The starting design is a 64-residue minibinder aimed at the outer-membrane lipoprotein LolB from Cocleimonas. Its second and third helices and neighbouring loops rest against the target's strands and an adjacent loop. Every structure and change in binding described here is a computed prediction, and none comes from measurement.

Target sequence: MSIRLVSWLKPRALLISSVILLGGCTQYGTQPPQVKSVVNPTVKQSSWEQRQAYLARRQNWSLGSKISLRYGDENYIFGLSWAQQNASQYTMQITHPLTGALVAKLSRQSGGVTLLADNGRTYRDTDEERLLQNQSGVRIPVKGMQYWVRGMTSPEYKVDQLILDNLGRPETLYQAGWKVSYSNYTNNSTQAMPRRVVLTRSKDKLYIKLIAKTWQGV

Starting binder: MSKFEKLRKSLSPEDQKYFDKVKKWFGDDLDEGSEQDQKFFLQLMASLPGAPSYDELKKMFDAQ

Binder W25, F40, L44 and L48 cover a largely nonpolar stretch that includes target I77, P97 and L98. Binder D29 forms salt bridges with target K66, R195 and K213, and binder D37 forms one with target K209. Each variant mutates the incumbent, the best design so far, and is compared with it.

## Variant 1: D37R

Binder D37, in helix 3, pairs with target K209. What happens when it becomes arginine?

Prediction: The variant is expected to be a much weaker binder, and the start remains the incumbent. No reliable pose emerges. The mutation probably trades attraction to the lysine for repulsion.

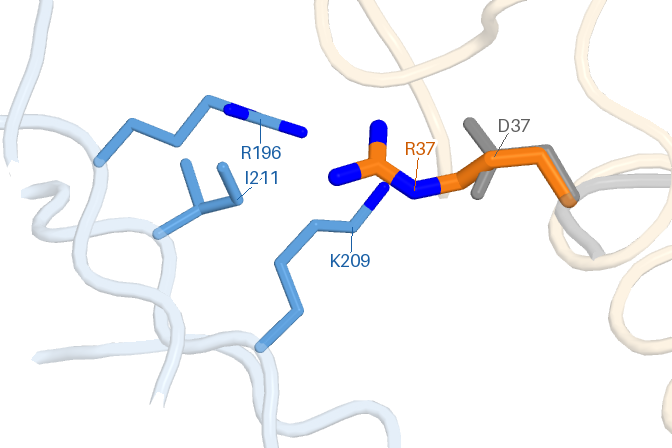
D37R near target R196, K209 and I211, with the old side chain gray, the new one orange and target residues blue. The close-ups each come from a single predicted structure, whose polar contacts are dashed; the text follows the consensus of the predictions, so the two can differ.

## Variant 2: F40Y

Binder F40, in helix 3, lies against target S68, L69, N75, I77 and Y207. What does adding a hydroxyl do?

Prediction: The modelled interface deteriorates, and F40Y is dropped. The binder's placement becomes uncertain. The hydroxyl may lack room or a hydrogen-bond partner here.

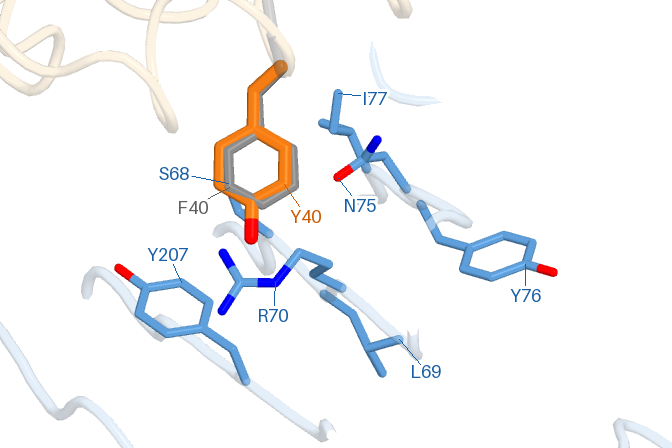
F40Y with target S68, N75, I77 and Y207.

## Variant 3: K21R

Binder K21, in helix 2, only grazes target L98. How does arginine compare?

Prediction: Binding is expected to stay about the same, so the incumbent stands. The pose shifts, but R21 also just brushes target L98. Keeping the charge at a marginal contact plausibly changes little.

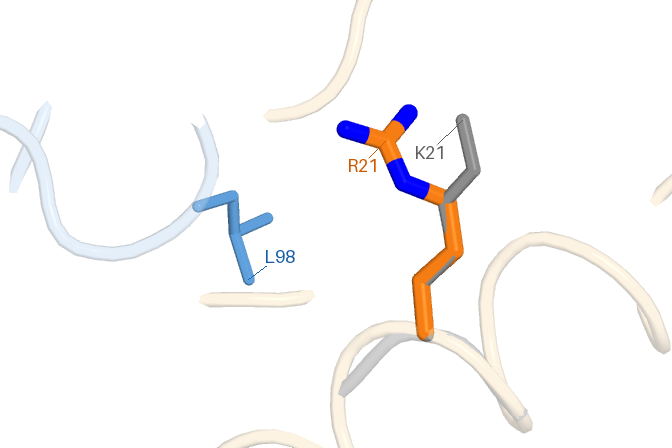
K21R beside target L98.

## Variant 4: F40A/M45L

In helix 3, binder F40 covers the target's strands around S68 and I77, while M45 has no consistent target contact. How do alanine and leucine fare?

Prediction: This variant is predicted to bind worse and is set aside. It has no dependable pose. Removing the ring likely leaves a gap, though the two mutations cannot be judged separately.

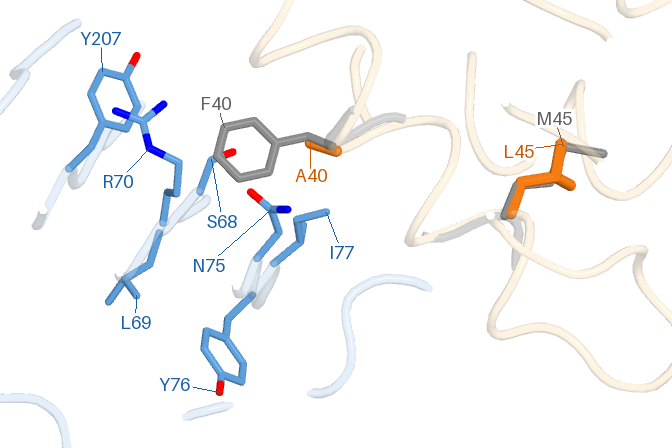
F40A/M45L, with target S68, N75, I77 and Y207.

## Variant 5: F40I/L48M

Binder F40 sits on the target's strands, and binder L48, in the loop after helix 3, meets target L98. What if both take other nonpolar side chains?

Prediction: A weaker binder is expected, and neither mutation is kept. The complex cannot be placed with confidence. Isoleucine, branched close to the backbone, may fit poorly at 40, but methionine could also be responsible.

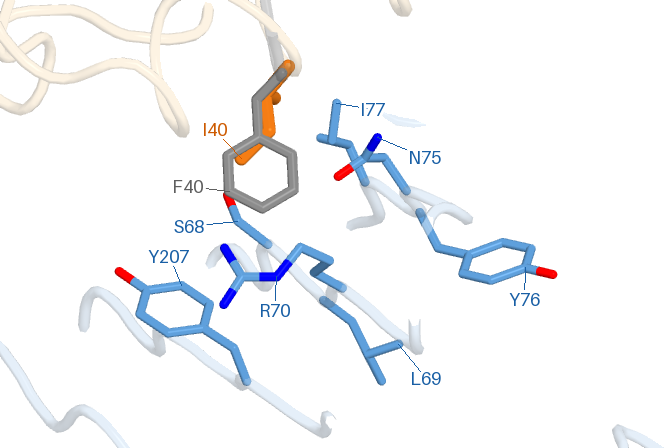
F40I with target S68, L69, N75 and I77.

## Variant 6: W25Y/Q43G

Binder W25, in helix 2, touches target K66, I77, P97 and L98, with a backbone hydrogen bond to K66 and a hydrogen bond to P97's backbone. Binder Q43, in helix 3, leans on target N75. What follows from shrinking both?

Prediction: The modelled interface improves, and W25Y/Q43G becomes the incumbent. Y25 keeps the same packing partners and the bond to target K66, but not the bond to P97. G43 makes no stable contact, and binder L44 loses touch with target P97. These losses do not explain the gain, and neither mutation can be credited alone.

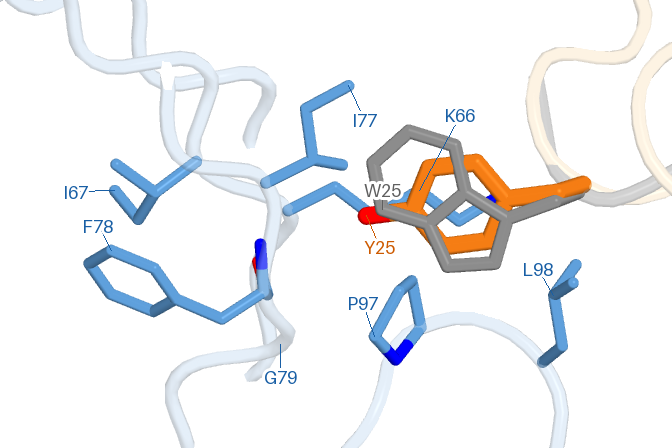
W25Y among target K66, I77, P97 and L98.

## Variant 7: F40N/Y54A

Binder F40 still spans the target's strands from S68 to Y207, while Y54, in helix 4, has no steady partner on the target. What do asparagine and alanine bring?

Prediction: The pair is predicted to bind worse, leaving the incumbent in place. In a shifted pose, N40 hydrogen-bonds to target S68 and touches I77, and binder D29 gains a salt bridge with target K66. These polar contacts may not repay the lost nonpolar coverage, although Y54A could contribute.

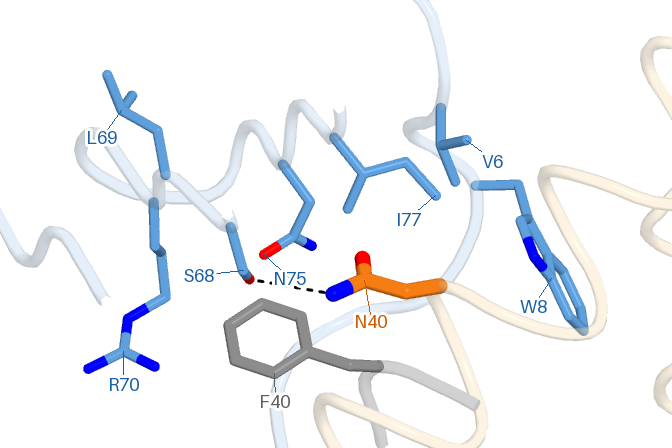
F40N with target S68, N75 and I77.

## Variant 8: F40S/G43Q

Binder F40 has broad contact with the strands, and G43 has no lasting contact. How does serine at 40 do with glutamine restored at 43?

Prediction: The modelled interface deteriorates, so F40 and G43 stay. The binder moves, and S40 reaches only target I77. Q43 regains target N75, while binder D29, L44 and S47 pick up target K66, P97 and H96, respectively. Lost packing at 40 may outweigh these additions, but the reversal at 43 may also matter.

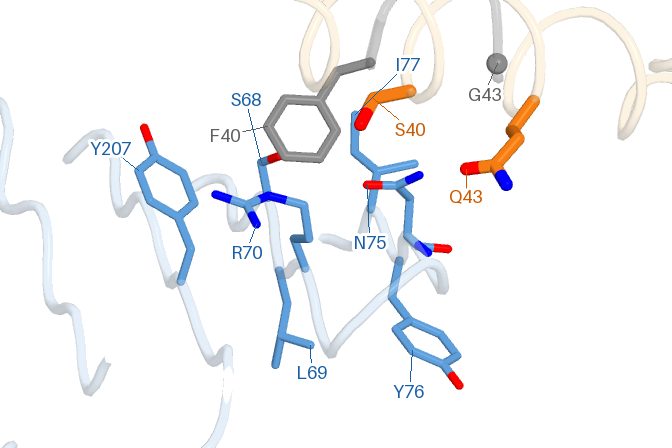
F40S/G43Q, with target S68, N75, I77 and Y207.

## Variant 9: Q36W/F40L

Binder Q36 hydrogen-bonds to target R70 and rests on Y207. One helical turn along, F40 contacts target S68, L69, N75, I77 and Y207. What happens when the first grows and the second shrinks?

Prediction: A stronger binder is expected, and both mutations enter the incumbent. The pose shifts, with W36 lying across target S68, L69, R70, Y207 and K209 and hydrogen-bonding to N75. L40 only skims its target neighbours, while binder F26 gains target I77 and binder L44 regains target P97. Tryptophan seems to take over much of the surface F40 covered, perhaps with leucine making room, though neither is tested alone.

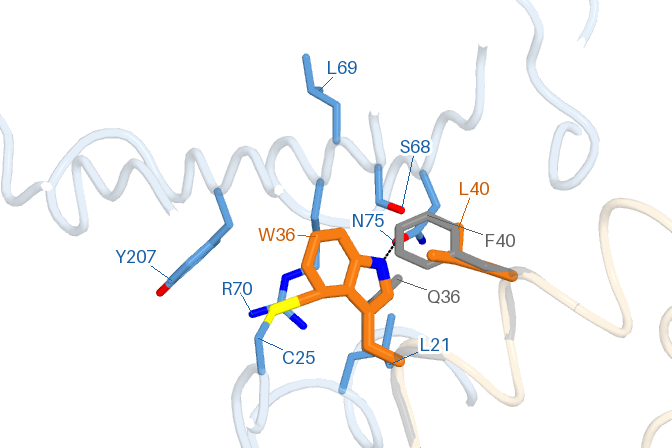
Q36W/F40L, with target S68, L69, R70, N75 and Y207.

## Variant 10: L30F/D37Q

Binder L30, in a loop, makes no regular target contact, and D37 pairs with target K209. What do a larger residue at 30 and a neutral one at 37 do?

Prediction: The variant is predicted to bind far worse and is discarded. F30 finds no steady partner, and Q37 hardly reaches target K209. The pose moves, and binder D29 loses its salt bridge with target K213. The missing charge at 37 is a likely cause, though L30F may add to it.

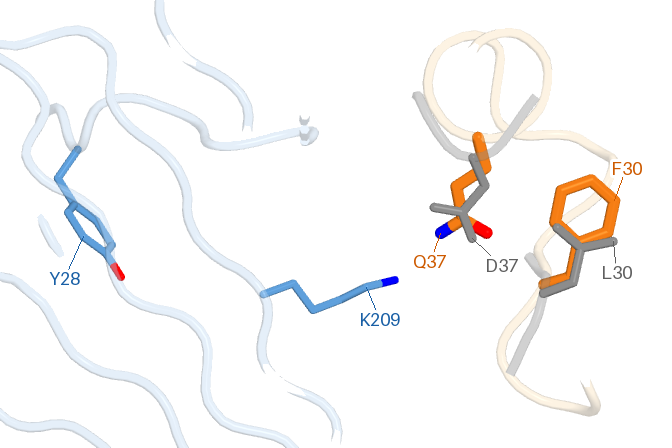
L30F/D37Q, with target Y28 and K209.

## Variant 11: Y25K/E35K

Binder Y25 sits among target K66, I77, P97 and L98, while E35, in helix 3, brushes target I20. How do two lysines fare?

Prediction: The modelled interface deteriorates sharply, and the incumbent holds. No trustworthy pose is found. Losing the ring and adding positive charge near a lysine-rich surface could both hurt.

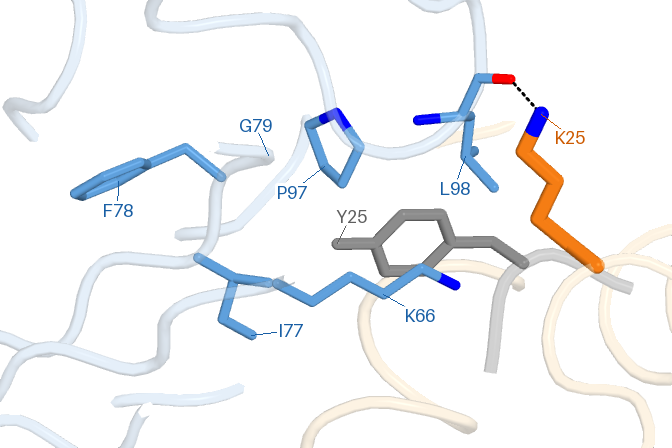
Y25K with target K66, I77, P97 and L98.

## Variant 12: Y54I

In the incumbent, binder Y54 of helix 4 touches target L14. What does isoleucine change?

Prediction: Expected binding is essentially unchanged, and Y54 is retained. The pose shifts and I54 has no persistent contact, suggesting that touching target L14 contributes little.

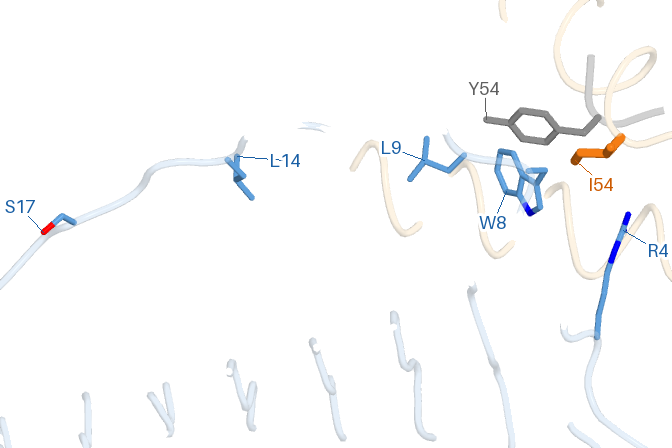
Y54I near target W8, L9 and L14.

## Variant 13: D37W

Binder D37 holds its salt bridge with target K209. What happens with tryptophan there?

Prediction: A far weaker binder is expected, so D37 stays. The model yields no convincing pose. Like arginine and glutamine, tryptophan lacks the negative charge this position appears to need.

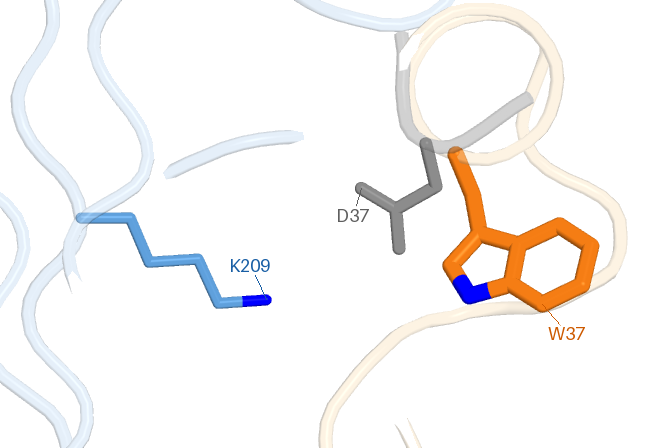
D37W beside target K209.

## Variant 14: E35I/L44E

In helix 3, binder E35 lightly touches target I20, and L44 nestles against target I77, P97 and L98. What if the charged and nonpolar roles are exchanged?

Prediction: This variant is predicted to bind much worse and is not kept. Its pose is unresolved. Burying glutamate against nonpolar residues is probably costly, though E35I may share responsibility.

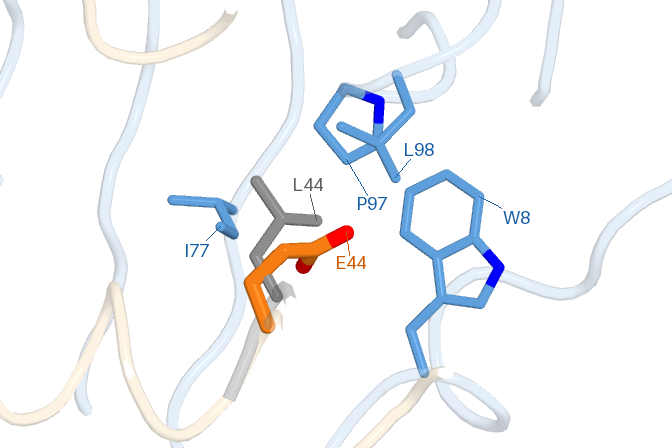
L44E with target I77, P97 and L98.

## Variant 15: L48I

Binder L48 rests against target L98 from its loop. How does its isomer, isoleucine, compare?

Prediction: The modelled interface improves, and L48I joins the incumbent. The pose shifts, and I48 still touches target L98. Different branching may fit better, but the contacts give no clear explanation.

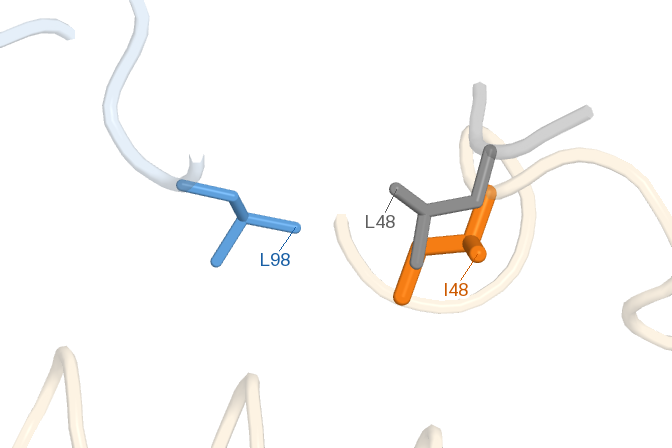
L48I beside target L98.

## What LolB asks of a binder

The best design carries W25Y/Q36W/F40L/Q43G/L48I. It has a confidently modelled interface and is predicted to bind far better than the start.

Final binder: MSKFEKLRKSLSPEDQKYFDKVKKYFGDDLDEGSEWDQKLFLGLMASIPGAPSYDELKKMFDAQ

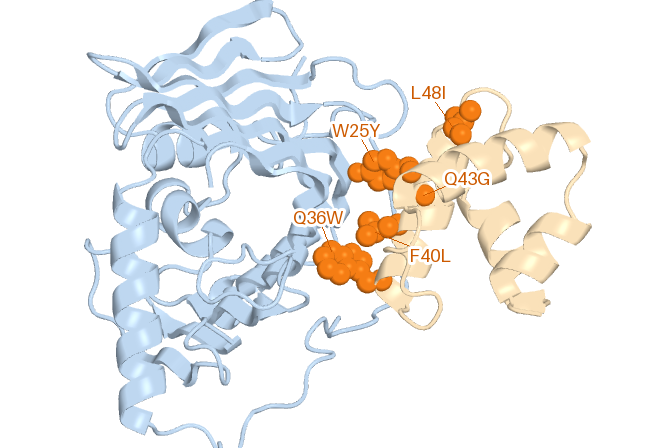
The final complex, with the target pale blue, the binder pale orange and side chains that differ from the start as orange spheres.

The predictions favor nonpolar cover for target I77, P97 and L98: an aromatic at binder position 25, with tyrosine in the best design, supported by F26, L44 and isoleucine at 48. On the target's strands around S68 and Y207, they favor binder W36 paired with L40. Glycine at 43 is carried along with Y25, its own effect unknown.

They also favor acidic side chains facing the target's basic ones. Binder D37, opposite target K209, has the clearest support, since every variant replacing it is predicted to bind far worse. Binder D29 pairs with target K66, R195 and K213 but is never mutated.

The changes to avoid are removing the charge at 37, putting tyrosine at 40 and, on the evidence of paired mutations only, placing small or polar residues at 40 or charges at 25 or 44. Binder positions 21 and 54 appear tolerant of the single changes tried.